The target was a bacterial polymer-forming cytoskeletal protein, possibly represented by just one domain.

Target sequence: MSNQNTATSKGLGFLGEDLFVEGTIHAEKKMVVGGTVNGSVSGDQEIVVTETGNINGKLEGSTVLVAGKVAGDLLAHKRLEVIASATITGEVQVPSGQLLIHEGAQLEAQCGTLFKELPQKQATS

Starting binder sequence: GPPPLEAEVSFDPDREQFRLRIRIPGRPPRPVRLIFDFDEAGRTARVELEYDPDTRTLTVHMEA

Folding the sequences together gives this model.
């Protein structure tokens, strides 16, 4: 049982830059976060945190593009792109080779992979 | 001015995770490839950072 605020979007999700949410947001399609969330944001597809977006807590998505700020736990099942002047701090889980950091961005985080590679990956030369 | 790519990489063998501190305040003019190998407490791990100036993107490869 949960007492936190929970919202689910069936279509495209948008959180405008002047909006503030405490709680949990879930989007079944693309979610664009331009405002502030204290809590959790999750999505089944693409999540974009715009330059005005600010997430404090947990962010979980498939492909995640961050141009704003994320502090806490970030889980990207397929790919994480950190773009523009984005700042990410905390913990990040993302497949190897799928964490992309563009010029202007900052990341300071404990990082690991969600999925272990198949047994016996050796590329010693 | 500040270097165009700053990276600090360490490995936590107890958690099998990396601590990354990465900043790209400029634009490195050439491709960059940095490899960090760790062999600690019977664990091996690697971080490879590859910067492509055409896409202005640093790609992070992690194996632990």
């Amino acid at each position: 049982m949960s007492n936190q605020n929970t919202a689910t979007s069936k279509g495209l999700g948008f959180l405008g830059e002047d909006l503030f949410v405490e709680g949990t947001i879930h989007a079944e399609k693309k979610m664009v976060v331009g405002g502030t969330v204290n809590g959790s944001v999750s999505g089944d597809q693409e999540i974009v945190v715009t330059e005005t977006g600010n997430i404090n807590g947990k962010l979980e998505g498939s492909t995640v593009l961050v141009a704003g700020k994320v502090a806490g736990d970030l889980l990207a099942h397929k790919r994480l792109e950190v773009i523009a002047s984005a700042t990410i701090t905390g913990e990040v889980q993302v497949p190897s080779g799928q964490l992309l950091i563009h010029e202007g961005a900052q990341l300071e985080a404990q990082c690991g992979t969600l999925f272990k590679e198949l047994p016996q990956k050796q590329a010693t030369s | 001015g500040p270097p165009p790519l700053e990276a600090e990489v360490s490995f936590d063998p107890d958690r099998e995770q990396f601590r990354l501190r990465i900043r790209i305040p400029g634009r490195p003019p050439r491709p960059v490839r940095l490899i960090f190998d760790f062999d600690e407490a019977g664990r091996t791990a690697r971080v490879e950072l590859e910067y492509d100036p055409d896409t202005r993107t640093l790609t992070v490869h992690m194996e632990a």

All structures and binding outcomes were predicted from models of the interface, and none was measured.

Predicted affinity was far lower for V60->M/M62->Q than for the starting binder. Both positions, in the binder's fifth strand, kept their backbone hydrogen bonds. M60 additionally reached target C111, while Q62 left that cysteine and hydrogen-bonded to the backbone of target V94. Salt bridges to target E91 and E108 were also lost. Methionine may have suited the nonpolar surroundings of C111 better than glutamine, although neither mutation was tested alone.

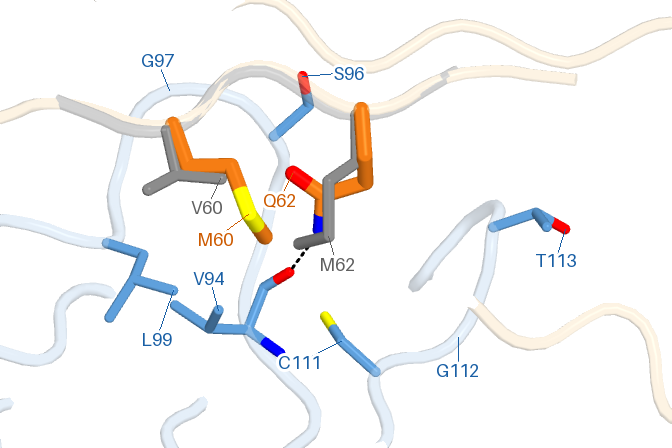
V60->M/M62->Q near target V94, S96, L99 and C111, with old side chains gray, new ones orange and target residues blue. Throughout, dashed lines are the polar contacts of just the one model drawn; the description keeps to bonds found in a majority of the models.

E16->K/R23->P was predicted to diminish binding severely, and the mutant could not be placed reliably on the target. In the binder's second strand, E16 had made no steady contact, whereas R23 had rested against target Q106. Proline lacks an amide hydrogen and restricts the backbone, so it plausibly distorted a strand that paired with the target.

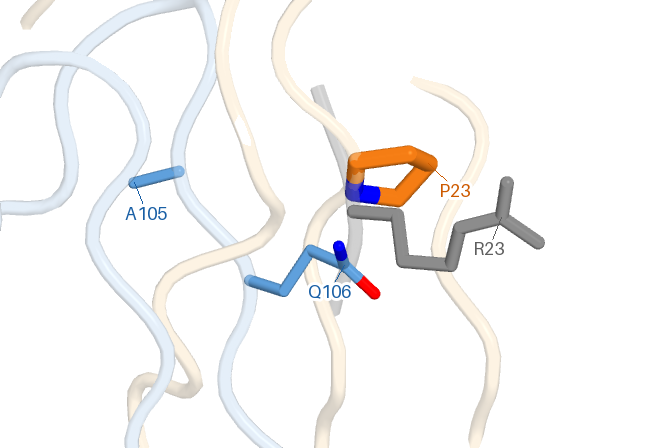
R23->P beside target A105 and Q106, with the mutant laid onto the earlier pose.

The Q17->R/M62->Q mutant was much less likely to bind, by the model. Q17, in the second strand, had touched only target C111; arginine also reached Q110 and G112 and formed a salt bridge with E91. However, the binder shifted, its R15 and R19 lost their salt bridges, and Q62 again lacked methionine's contact with C111. The new ion pair thus replaced existing ones.

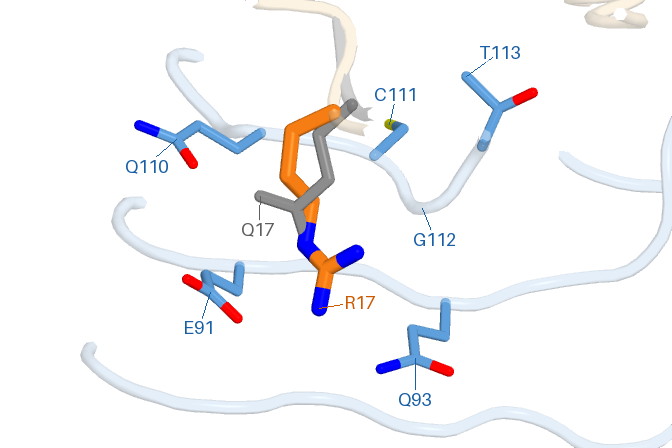
Q17->R near target E91, Q110, C111 and G112, with the old binder laid onto the new pose.

Q17->L/R19->N/T57->V was computed to be favorable, and it replaced the starting binder as the best design so far. Leucine lay against target Q110 as well as C111. N19 exchanged a salt bridge with target E108 for a hydrogen bond to Q110, and binder R15 also bonded to that glutamine. In the fifth strand, valine lost threonine's hydrogen bond to target H102 but stayed against L100 and H102. Added nonpolar contact and the bonds around Q110 may together have outweighed the losses.

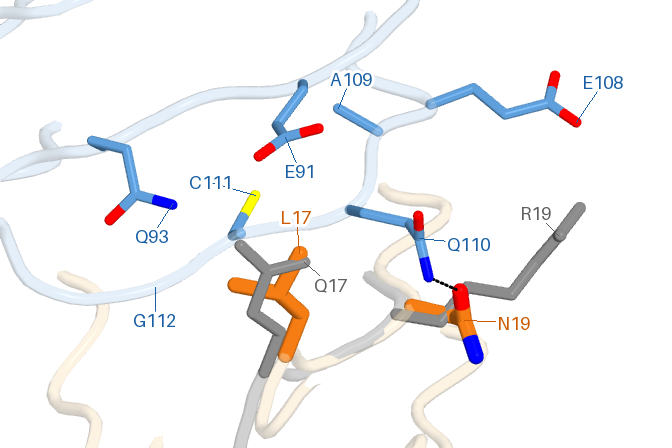
Q17->L/R19->N beside target E91, E108, Q110 and C111.

Predicted binding improved again with R30->E/H61->F, and both mutations were carried forward. Loop position 30 had no steady target contact with either side chain. In the fifth strand, phenylalanine lay over target G97, as histidine had. Glycine leaves its backbone exposed, and a nonpolar ring may have covered it better, but the unchanged contacts did not establish the cause.

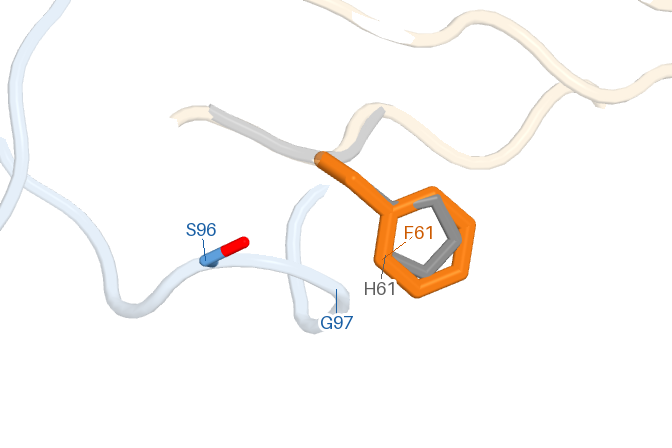
H61->F beside target S96 and G97.

Relative to this new best design, R21->K/F61->A was predicted to diminish binding. Lysine, in the second strand, still touched target E108 but lacked arginine's salt bridge, while alanine only grazed target S96 and G97. Either the lost ion pair or the missing ring could have been responsible.

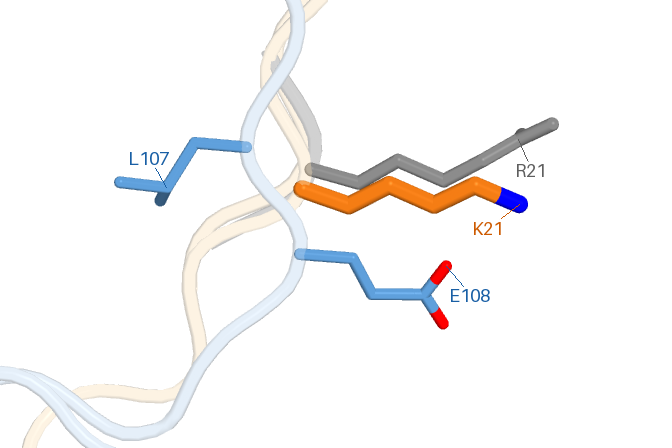
R21->K beside target L107 and E108.

F18->Y/L20->E/I24->E was computed to be strongly unfavorable, and no reliable complex emerged. The original second-strand residues had all made backbone hydrogen bonds to the target, with L20 also contacting target L107 and C111, and I24 contacting I101 and E103. The glutamates probably brought charge into a hydrophobic seam, one of them near the acidic E103. The effect of tyrosine could not be separated from theirs.

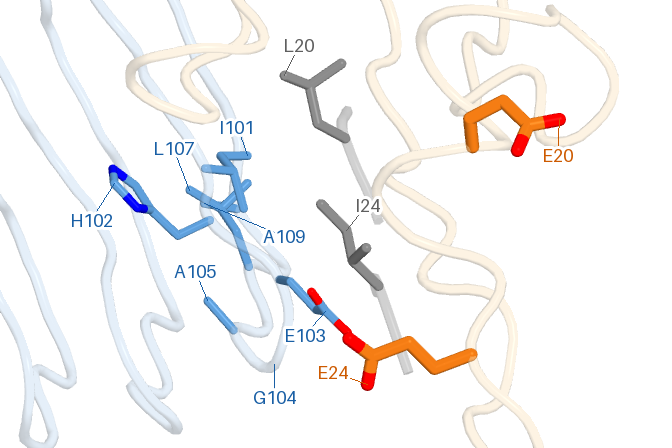
L20->E/I24->E near target I101, E103, L107 and A109, with the mutant laid onto the earlier pose.

For R56->A/L58->M, predicted affinity was lower than for the best design so far. These fifth-strand positions retained their backbone hydrogen bonds to target E103 and I101, respectively. Alanine, however, lost both the side-chain contact and the salt bridge that arginine had made with E103. This was the likelier cause, since methionine brought no evident change in contacts.

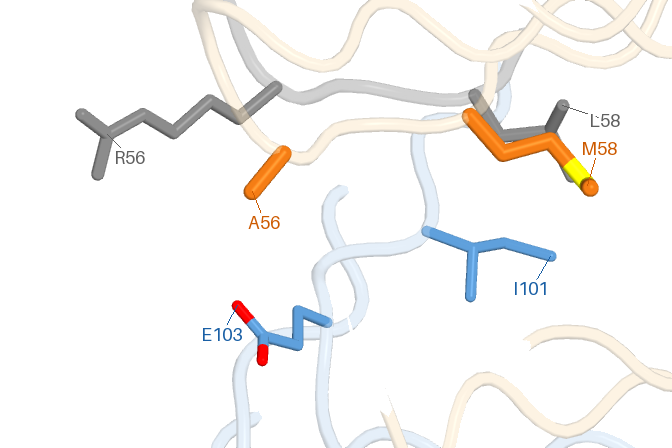
R56->A/L58->M beside target I101 and E103.

L17->Q/N19->R/F61->H, which restored the starting residues at these positions, reduced predicted binding. Q17 kept target C111 but lost leucine's contacts with E91 and Q110, and H61 remained over target G97. R19 regained its salt bridge with target E108, yet binder positions 12, 15 and 19 all lost hydrogen bonds to Q110. This supported the inference that the network around Q110 was useful.

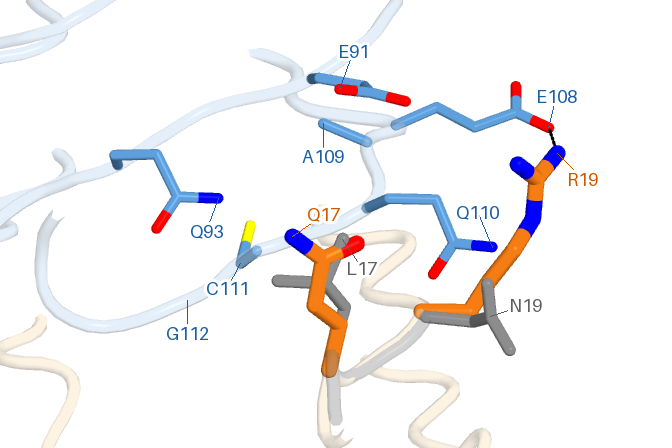
L17->Q/N19->R beside target E91, E108, Q110 and C111.

The model made L20->M/L34->R more likely to bind, and this mutant became the best design so far. Methionine preserved the backbone hydrogen bond to target A109 and the contact with C111, but no longer touched L107. Position 34, in the third strand, had no steady target contact before or after. The contacts therefore left the gain unexplained, and it could not be assigned to either mutation.

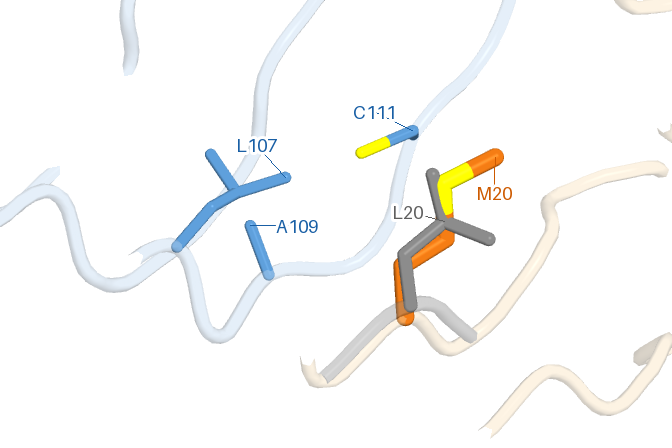
L20->M beside target L107, A109 and C111.

Predicted binding was greatly reduced by D12->Y/F18->E/V57->K, which left the binder without a dependable placement. D12, in the first strand, had only brushed target Q110. F18 had paired with the backbone of target C111, and V57 had sat against L100 and H102. Charges in place of these hydrophobic side chains may have disturbed both target-binding strands, or the fold itself.

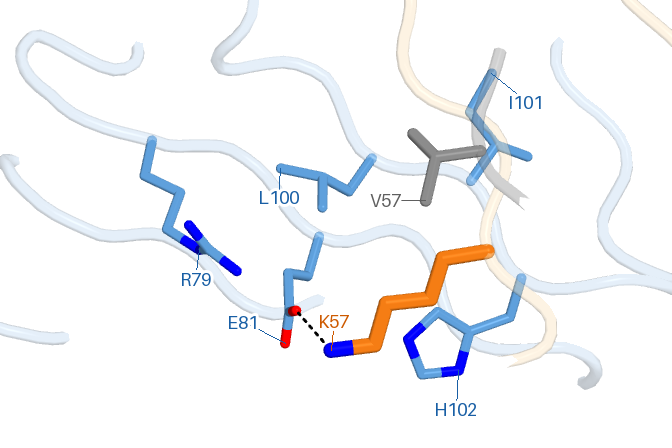
V57->K near target R79, E81, L100 and H102.

M20->V/I24->H/V60->S gave a far lower predicted affinity. V20 retained methionine's contacts, and S60 still paired with target G97 and L99. Histidine lost isoleucine's contact with target I101, and its backbone bond moved from G104 to A105. Smaller or more polar side chains probably filled the hydrophobic seam less well, even where they touched the same partners.

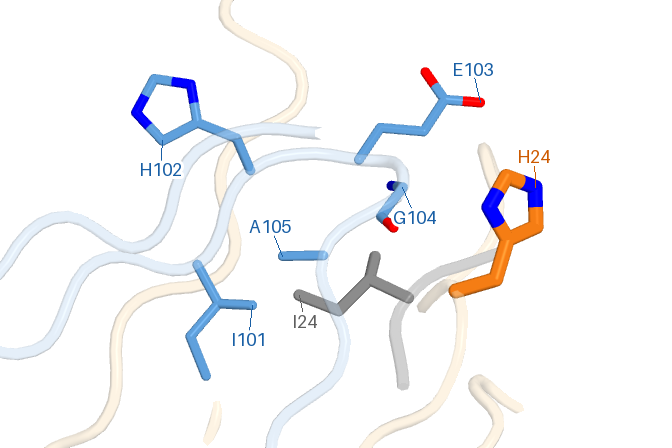
I24->H near target I101, E103, G104 and A105.

F18->I/M20->Y/T59->R was predicted to weaken binding sharply. I18 kept its backbone bond to target C111, and R59, in the fifth strand, added a hydrogen bond to the backbone of G97. Tyrosine left C111 and spread across target L99, L107, A109 and Q110. Meanwhile, binder R15 lost its bonds to E91 and Q110, and L17 lost Q110. The bulky ring may have made room for itself at the expense of these nearby interactions.

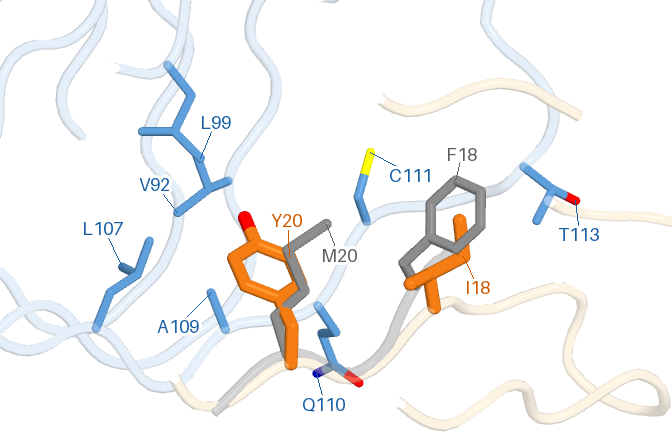
F18->I/M20->Y near target L99, L107, A109, Q110 and C111.

By the model, R15->K/R23->F/R27->K was less likely to bind. K15 gave up arginine's salt bridge with target E91 and hydrogen bond to Q110, while K27 scarcely reached target E103, against which R27 had rested. F23 kept the contact with target Q106. The losses at the two loop positions suggested that positive charge alone could not replace arginine's reach and broad hydrogen-bonding group.

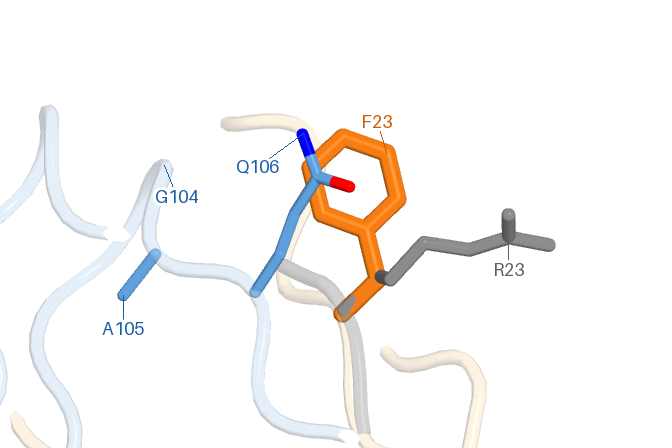
R23->F beside target G104, A105 and Q106.

The mutations N19->H/I22->Q were computed to be highly unfavorable. Histidine retained the hydrogen bond to target Q110 and added contact with E108. Glutamine, in the second strand, kept isoleucine's contact with target I101 and backbone bond to L107, although binder R23 lost Q106. With contacts so similar, a plausible cost was the burial of a polar amide against the hydrophobic I101.

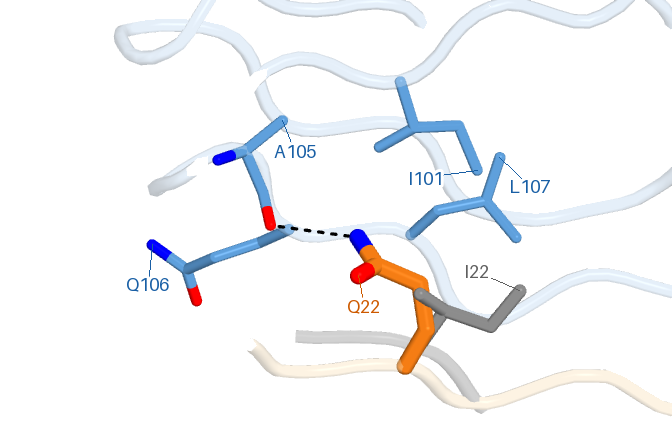
I22->Q near target I101, Q106 and L107.

With E16->A/L17->Y/I24->W, predicted affinity was lower than for the best design so far. Alanine removed a salt bridge with target K116. Tyrosine gained hydrogen bonds to target E91 and Q93 but left C111. Tryptophan lay along target H102 to A105 and bonded to the A105 backbone, but lost I101. The new polar contacts apparently did not compensate for the lost ion pair and nonpolar contacts.

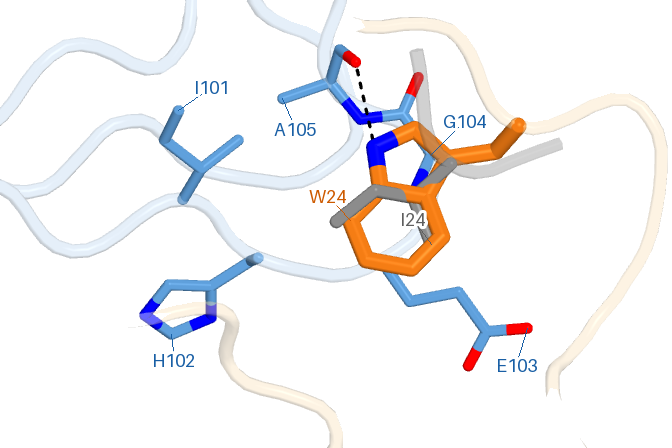
I24->W near target I101, H102, E103, G104 and A105.

The best design overall carried Q17->L/R19->N/L20->M/R30->E/L34->R/T57->V/H61->F. Its interface was modeled with confidence, and its predicted affinity was far higher than that of the starting binder.

Final binder sequence: GPPPLEAEVSFDPDRELFNMRIRIPGRPPEPVRRIFDFDEAGRTARVELEYDPDTRVLTVFMEA

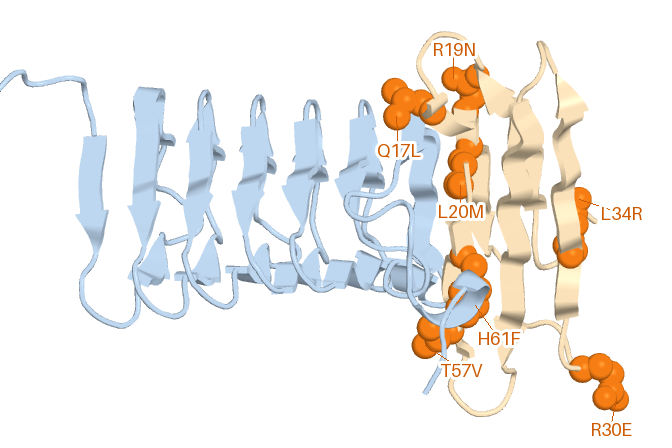
The whole final complex, with the target pale blue, the binder pale orange and side chains that differ from the start as orange spheres.

Taken together, the predictions favored two binder strands paired with the target's backbone: positions 18 to 24 along target C111 to G104, and positions 56 to 62 along target E103 to S96. Because mutations were tested in groups, individual preferences remained inferences. The favored side chains were mostly hydrophobic: phenylalanine at 18, methionine or leucine at 20, isoleucine at 22 and 24, leucine at 58, valine at 57 and 60, and methionine at 62. L17 beside target Q110 and C111, and F61 over target G97, extended this nonpolar surface.

Around it, the predictions favored binder R15 bonding to target E91 and Q110, N19 to Q110, and E16, R21 and R56 forming salt bridges with target K116, E108 and E103, respectively. They disfavored proline in a pairing strand, charged or polar replacements in the hydrophobic seam, large aromatic rings at binder positions 20 and 24, and lysine or alanine in place of the contacting arginines.